The target is a thiamine pyrophosphate enzyme TPP-binding domain-containing protein from Actinomycetes.

Target sequence: MRYEDAFRALLDAHADAAVVATCGHISRDLFGFDDRGGNLYLVGSMGMAGPVALGVSIQLPSTTVIAIDGDGSAAMNLSGAASVAGSGNRILHVVLDNGQHGSTGGQRVSPSGDLAAVARGLGYRTVLDITTEDGLAGIAGIARFPAFARIRVAPRSGPIGPRVSLAPRELRDRFAAHLRSDGHEMRGEGR

Starting binder sequence: SREEAKKIYKKIAKYLKDNGYIDEDEDDDSIDVIEAVLQYMQLNGLDSDAINIIAKYYYAKII

Computed backbone of the complex, before any changes:
Amino acid sequence: MRYEDAFRALLDAHADAAVVATCGHISRDLFGFDDRGGNLYLVGSMGMAGPVALGVSIQLPSTTVIAIDGDGSAAMNLSGAASVAGSGNRILHVVLDNGQHGSTGGQRVSPSGDLAAVARGLGYRTVLDITTEDGLAGIAGIARFPAFARIRVAPRSGPIGPRVSLAPRELRDRFAAHLRSDGHEMRGEGR
Amino acid sequence: SREEAKKIYKKIAKYLKDNGYIDEDEDDDSIDVIEAVLQYMQLNGLDSDAINIIAKYYYAKII
Repeated sequence: MRYEDAFRALLDAHADAAVVATCGHISRDLFGFDDRGGNLYLVGSMGMAGPVALGVSIQLPSTTVIAIDGDGSAAMNLSGAASVAGSGNRILHVVLDNGQHGSTGGQRVSPSGDLAAVARGLGYRTVLDITTEDGLAGIAGIARFPAFARIRVAPRSGPIGPRVSLAPRELRDRFAAHLRSDGHEMRGEGR
Repeated sequence: SREEAKKIYKKIAKYLKDNGYIDEDEDDDSIDVIEAVLQYMQLNGLDSDAINIIAKYYYAKII
């Protein structure tokens, strides 16, 4: 299945979700597919989608926060995934796994190939390992959070999406304004 | 810890400002400073627990 199939399933099932997308190709593909005020595109930090989503989720106790990683970026920060898994927050951590890391010059099982097993071991309350388009229907049925979904996607066959045209400050301001204006329940953080 | 992570953050933000990588007048809580600090920490191989705490804490502050 294609990246667009995964994006459609996520956004249809969780239309009001706040979305944090990992930097690079995934952010560009999401930006080209369905840019919304509730999308936050990370700009250069690898493996931070989970921890950033956790920060966002602290402010949004009733809103689903979706973190979108690739298999490479997720593998770079398993301790971040452990933090999400232990949080009890309403986070759906998605890994779009194109399988390319496990086949590049190496002949051993890639950690990215076992990410669903790792997520179960880390303590995510729901773990989906989605390998077919029919399996995407499980995304709408997630009842227990934090949740983890590995979605196997085909390597990209066309061009990557357009560069994200908004500056990081514009993205943050739009994201924060969207979350406050669209009926999301916000929590004030005093320290 | 969170307090140790805040100390690391402020030290790196000051370093980046002192060396012209970010504007000295930028708020430490701006997304530009947050991302510059996170990228610096990743490029220099700093502890991922500190990086994760900083990402969580400072993004929570700015939204």

All structures and binding effects here are predictions, not measurements, and may be mistaken.

What does I63Q do at the binder's C-terminus, where Ile63 packs against target Val56, Gln59 and Phe175 and its backbone hydrogen-bonds to Arg180? Computed binding goes down sharply. The mutant has no reliable bound structure, so its contacts are unknown, but a polar amide probably suits this largely nonpolar patch poorly.

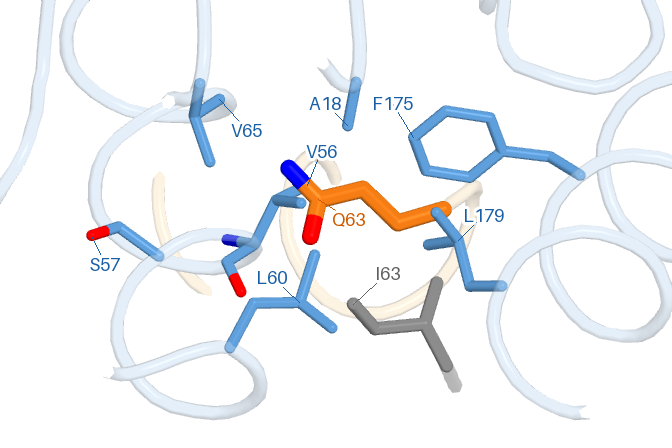
I63Q is overlaid on the baseline pose near target Val56, Phe175 and Leu179, with the old side chain gray, the new one orange and target residues blue. Each close-up shows one of several predicted models, with close polar atoms joined by dashes; the discussion ignores those that don't recur across predictions.

Can S1G matter, when the binder's Ser1 makes no lasting contact with the target? The edit is predicted to improve binding, and this mutant becomes the baseline. Gly1 makes no lasting contact either, so the interface does not explain the gain.

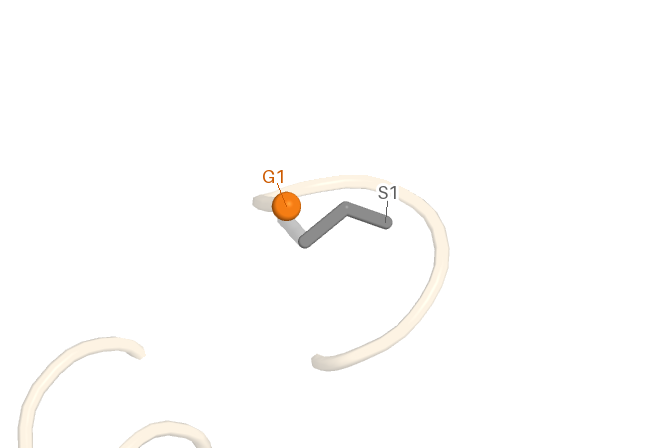
S1G is shown with no target residue close enough to draw.

With Gly1 in place, how does I63Q fare? Here the binder's Ile63 rests on target Phe175 and keeps its backbone hydrogen bond to Arg180. The calculation strongly disfavors the mutant. Again it cannot be placed with confidence, which suggests that Phe175 needs a hydrophobic partner.

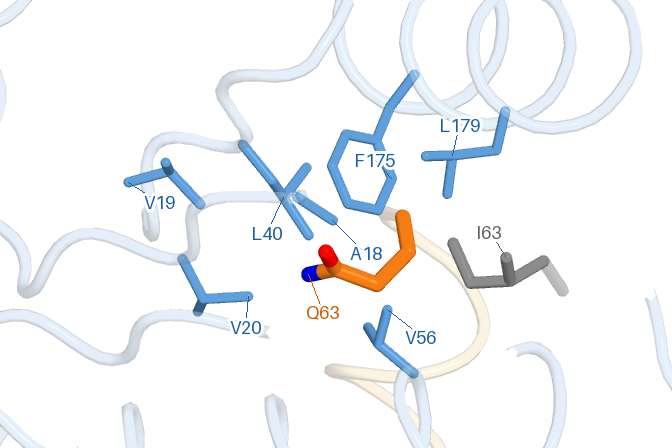
I63Q is overlaid on the baseline pose near target Val56, Phe175 and Leu179.

What about Y59M, in the binder's third helix, where Tyr59 lies against target Leu40, Leu42 and Val52? The edit is expected to reduce affinity greatly. Met59 keeps Leu40 and Val52 and reaches Val56, but lets go of Leu42. A thin, flexible chain may fill this hydrophobic site less well than a flat ring.

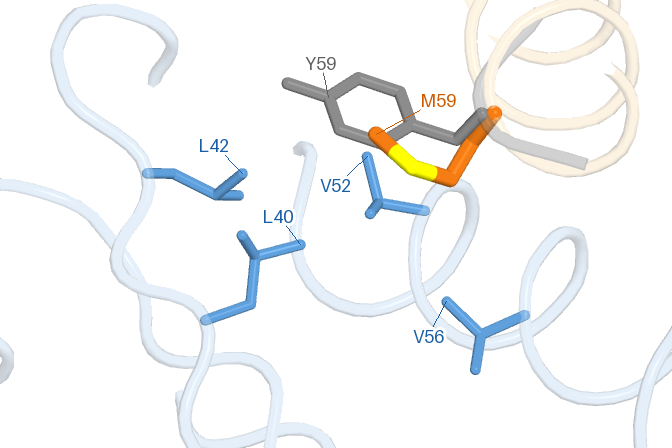
Y59M is shown with target Leu40, Leu42, Val52 and Val56.

What follows from L43Q, given that Leu43, in the binder's second helix, has no regular partner on the target? Computed binding goes up, and the edit joins the baseline. Gln43 also stays clear of the target. A polar residue might suit the binder's own surface better, but the contacts offer no explanation.

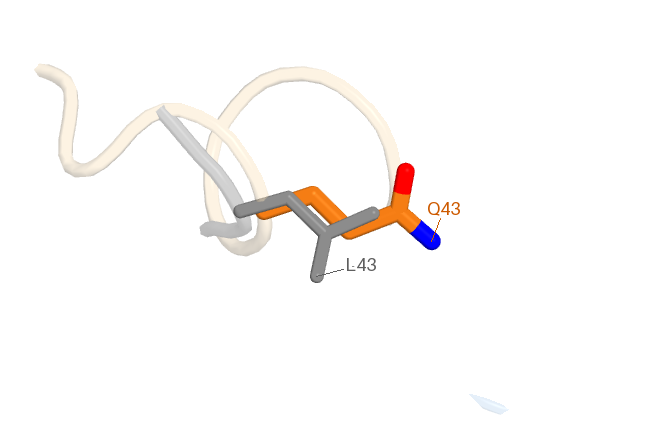
L43Q is shown with no target residue in drawing range.

How does Y59M behave on this baseline, where the binder's Tyr59 touches target Leu40 and Val52? It is predicted to impair binding. Met59 holds both and adds Val56, while binder Glu35 trades its hydrogen bond to target Ser45 for one to the Val43 backbone. Losing Leu42 cannot be the reason this time, which points toward the tyrosine's shape or the shift nearby.

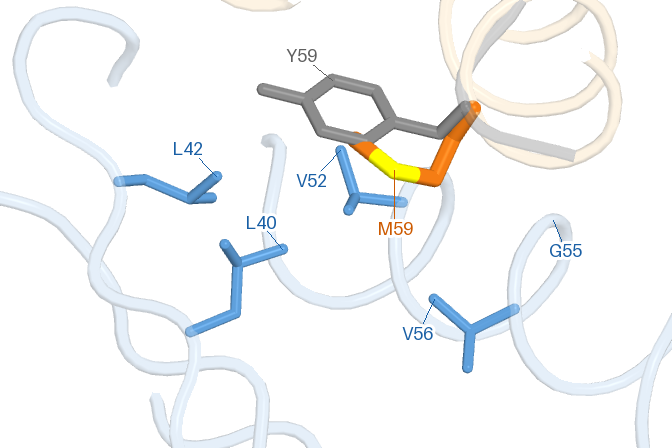
Y59M is shown among target Leu40, Leu42, Val52, Gly55 and Val56.

What happens with Q42A? Gln42, in the binder's second helix, packs against target Ser45 and Met46 and hydrogen-bonds to the Met46 backbone. Computed binding falls steeply. Ala42 loses these contacts, and a hydrogen bond gained between binder Ser48 and target Ser79 does not compensate. Glutamine's reach and amide probably both help it grip this target loop.

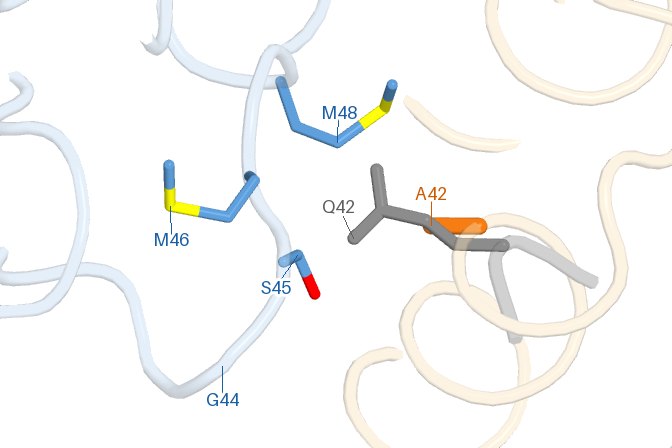
Q42A is shown beside target Gly44, Ser45, Met46 and Met48.

And A55I, where Ala55 of the binder's third helix only grazes target Met48, Pro51 and Val52? The mutant is heavily disfavored by the calculation. No dependable complex emerges. The likely reason is crowding: a light contact need not mean spare room, and a branched side chain could hold the helix off the target.

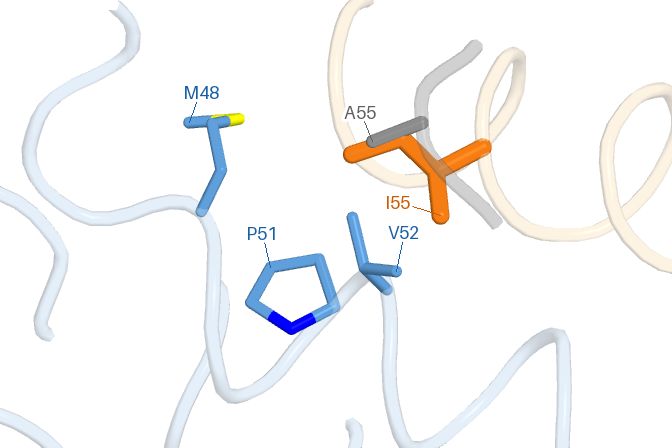
A55I is shown facing target Met48, Pro51 and Val52.

What do E24K, E35Q, K56I and A60S do together? The binder's Glu24 has no steady partner, while Glu35 packs against target Val43 and hydrogen-bonds to Ser45. Binder Lys56 lies on target Leu54 and Ile58, and binder Ala60 sits on target Gly55, with a backbone hydrogen bond to Gln59. The combination is expected to enhance affinity, and all four edits enter the baseline.

Lys24 remains off the interface, Gln35 moves to target Pro168, Ile56 covers target Pro51 and Leu54, and Ser60 adds target Ile58 to alanine's contacts. Elsewhere, binder Gln39 gains a backbone hydrogen bond to target Ser45, and binder Ile62 and Ile63 pick up target Phe175 and Leu60, respectively. Replacing a charge with a hydrophobic group at position 56 plausibly helps, but no single edit can take the credit.

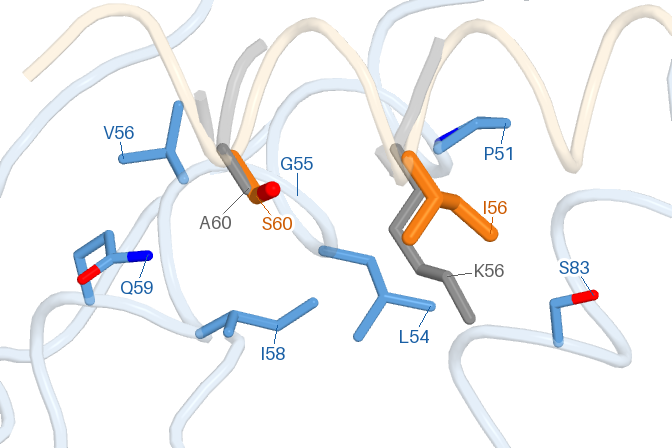
K56I and A60S are shown with target Pro51, Leu54, Gly55, Ile58 and Gln59.

What comes of combining A13V, D49I, Y59F and I63Q? The binder's Ala13 has no stable target contact, its Asp49 brushes target Ser79, and its Tyr59 packs against target Leu40, Leu42 and Val52. Its Ile63 now nestles among target Gln59, Leu60, Phe175, Ala176, Leu179 and Met186, with its backbone bonded to Arg180. Computed binding goes down.

Neither Val13 nor Ile49 engages the target. Phe59 gives up Leu42 for target Gly55, Val56 and a backbone hydrogen bond to Gln59, while Gln63 merely skims Ala176 and Arg180. Binder Asp32 also loses its salt bridge to target Arg169. Earlier mutants make I63Q the main suspect, though the effects cannot be separated here.

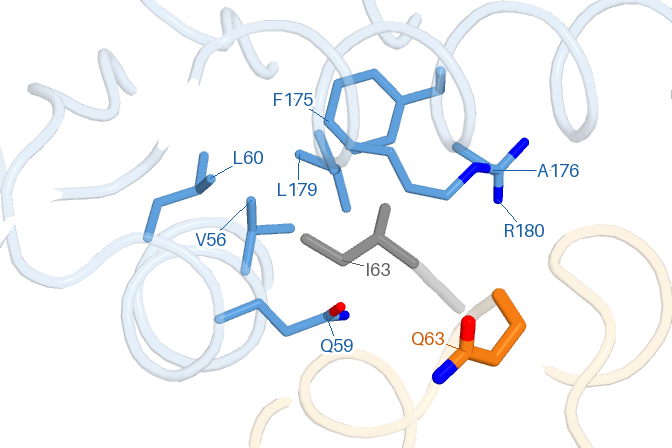
I63Q is shown near target Leu60, Phe175, Ala176, Leu179 and Arg180.

How does I51M play out, with Ile51 of the binder's third helix resting on target Met48? Computed binding is essentially unchanged, and the baseline keeps isoleucine. Met51 touches the same residue, and binder Ala55 settles against target Pro51. Either hydrophobic shape seems to serve here.

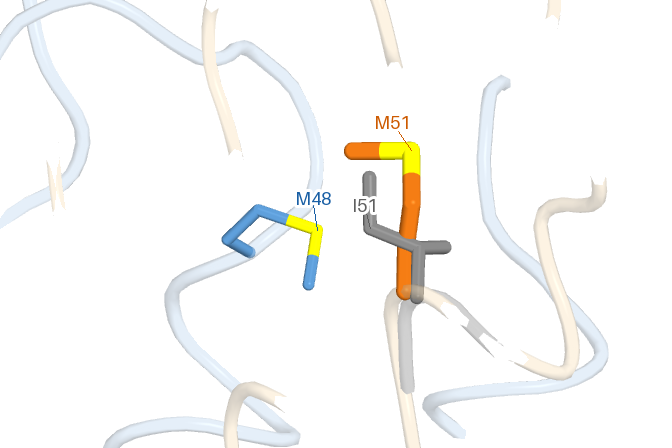
I51M is shown next to target Met48.

What does I63Q do alone, now that the binder's Ile63 sits in the pocket lined by target Leu60, Phe175, Leu179 and Met186? It is predicted to impair binding severely. Gln63 only brushes target Arg172, Ala176 and Arg180, and binder Ile31 and Asp32 both lose target Arg169. The isoleucine appears to be an anchor whose loss is felt well beyond its pocket.

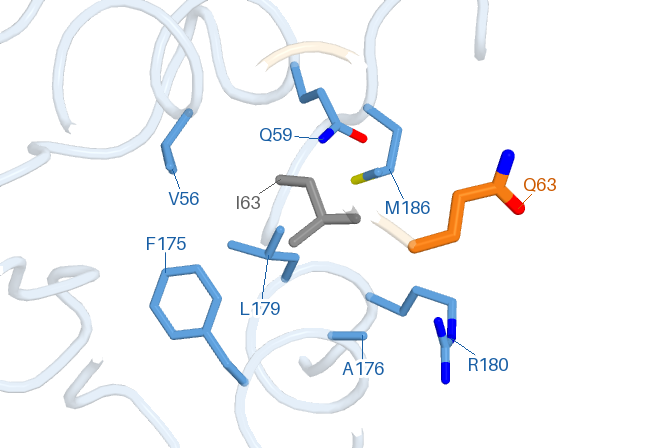
I63Q is shown with target Phe175, Ala176, Leu179, Arg180 and Met186.

What about Q35W, where Gln35 of the binder's second helix leans on target Pro168? The calculation disfavors it. Trp35 instead packs against target Val43 and hydrogen-bonds to its backbone, while binder Gln39 loses its hold on target Gly44 and Ser45. The bulky ring may gain its contacts at its neighbor's expense.

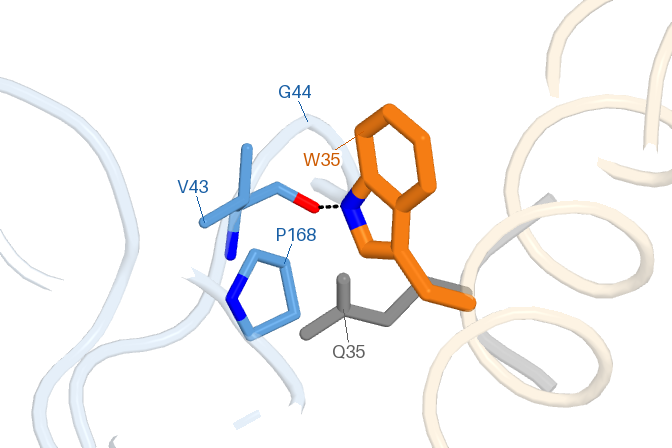
Q35W is shown with target Val43, Gly44 and Pro168.

One helical turn away, what does I31W do? The binder's Ile31 packs against target Pro168, Arg169 and Arg172. A large drop in affinity is expected. Trp31 keeps Pro168 and Arg172 and reaches target Leu40, Leu171 and Phe175, but it leaves Arg169, binder Asp32 loses its salt bridge there, and binder Gln35 leaves Pro168. Wider contact for one residue seems to disturb the fit of the helix.

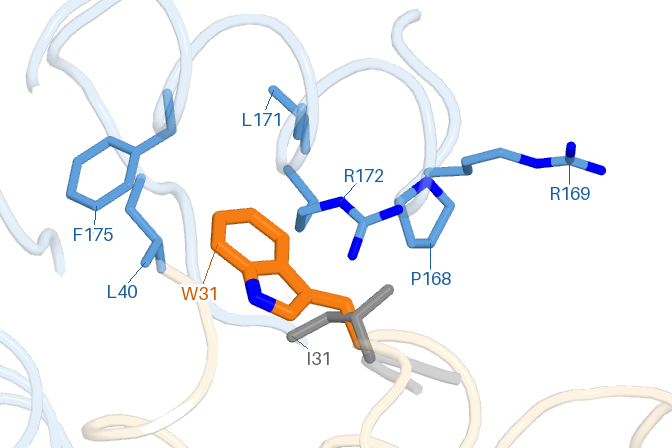
I31W is shown among target Leu40, Pro168, Arg169, Leu171, Arg172 and Phe175.

How do N52L, Y59E, I62S and I63A fare as a set? The binder's Asn52 touches target Pro51 and hydrogen-bonds to Asn77 and Ser79, while its Tyr59 covers target Leu40, Leu42 and Val52. Its Ile62 packs against target Arg172 and Phe175, with a backbone hydrogen bond to Arg172, and its Ile63 fills the pocket beside Phe175. Computed binding drops sharply, and no trustworthy pose remains. Removing a hydrogen-bonding amide, putting a charge on a hydrophobic patch and shrinking both isoleucines could each contribute.

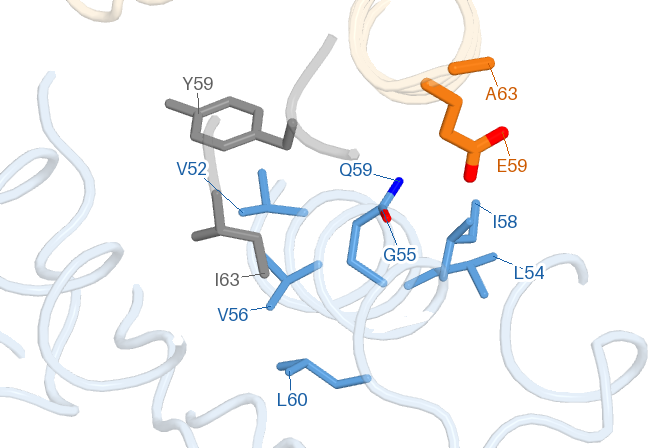
I63A and Y59E are overlaid on the baseline pose near target Val52, Val56, Gln59 and Leu60.

What is the effect of E26A, given that Glu26, in a binder loop, forms a salt bridge with target Arg169? Predicted affinity stays about level, and the baseline stands. Ala26 makes no lasting contact. The bridge seems dispensable, perhaps because binder Asp32 still pairs with the same arginine.

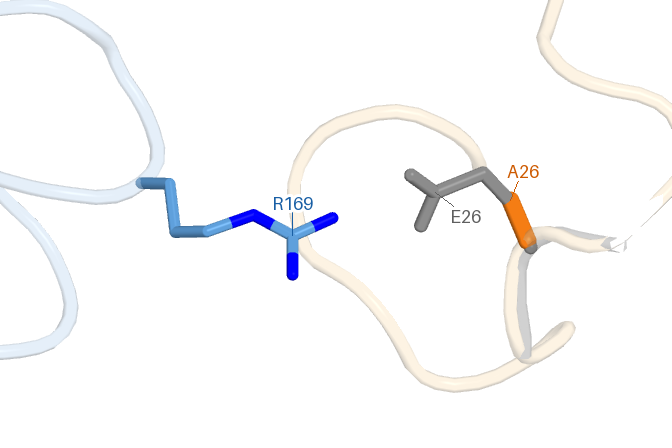
E26A is shown near target Arg169.

And E26V, which replaces that same partner of target Arg169 with a branched hydrophobic group? The calculation has no real preference, so Glu26 stays. Val26 only grazes the arginine, again suggesting that this position contributes little.

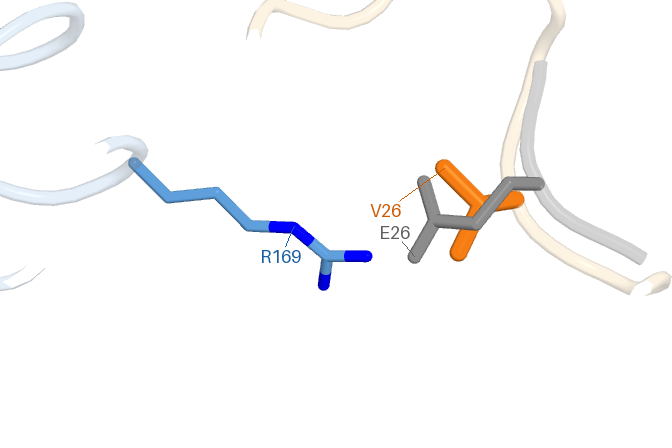
E26V is shown near target Arg169.

What does Q39H do, where Gln39 of the binder's second helix rests on target Gly44 and makes a backbone hydrogen bond with Ser45? Computed binding hardly moves, and the edit is not kept. His39 preserves both contacts and adds a hydrogen bond to the Gly44 backbone. That bond may simply repay the cost of taking the groups out of water.

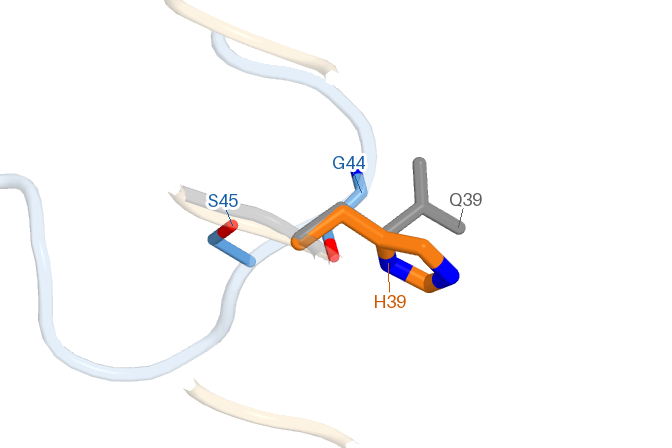
Q39H is shown with target Gly44 and Ser45.

The best design carries S1G, E24K, E35Q, L43Q, K56I and A60S. It is predicted to bind far better than the start, with a confidently modelled interface.

Final binder sequence: GREEAKKIYKKIAKYLKDNGYIDKDEDDDSIDVIQAVLQYMQQNGLDSDAINIIAIYYYSKII

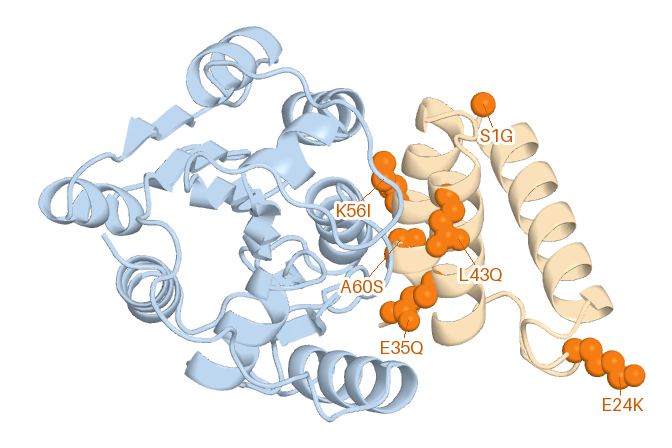
The final complex is shown with the target pale blue, the binder pale orange and the side chains that differ from the start as orange spheres.

What, then, does this target want? The predictions favor hydrophobic anchors at the binder's C-terminal end: Ile63 by target Phe175 and Leu179, and the ring of Tyr59 over target Leu40 and Val52. They favor binder Gln42 reaching the target's Met46 backbone, a compact Ile31 against target Pro168, Arg169 and Arg172, and a small residue at binder position 55.

The binder's Ile56, Ser60 and Gln35 are supported only as part of a group. Its Asn52, Ile62 and Asp32 make plausible supporting contacts, but none is tested alone. Binder position 51 accepts isoleucine or methionine, 39 accepts glutamine or histidine, and 26 needs no charge.

On the binder, the predictions argue against glutamine at 63, methionine at 59, alanine at 42 and added bulk at 31, 35 or 55. They favor side chains that fit without displacing their neighbors over those that simply touch more of the target.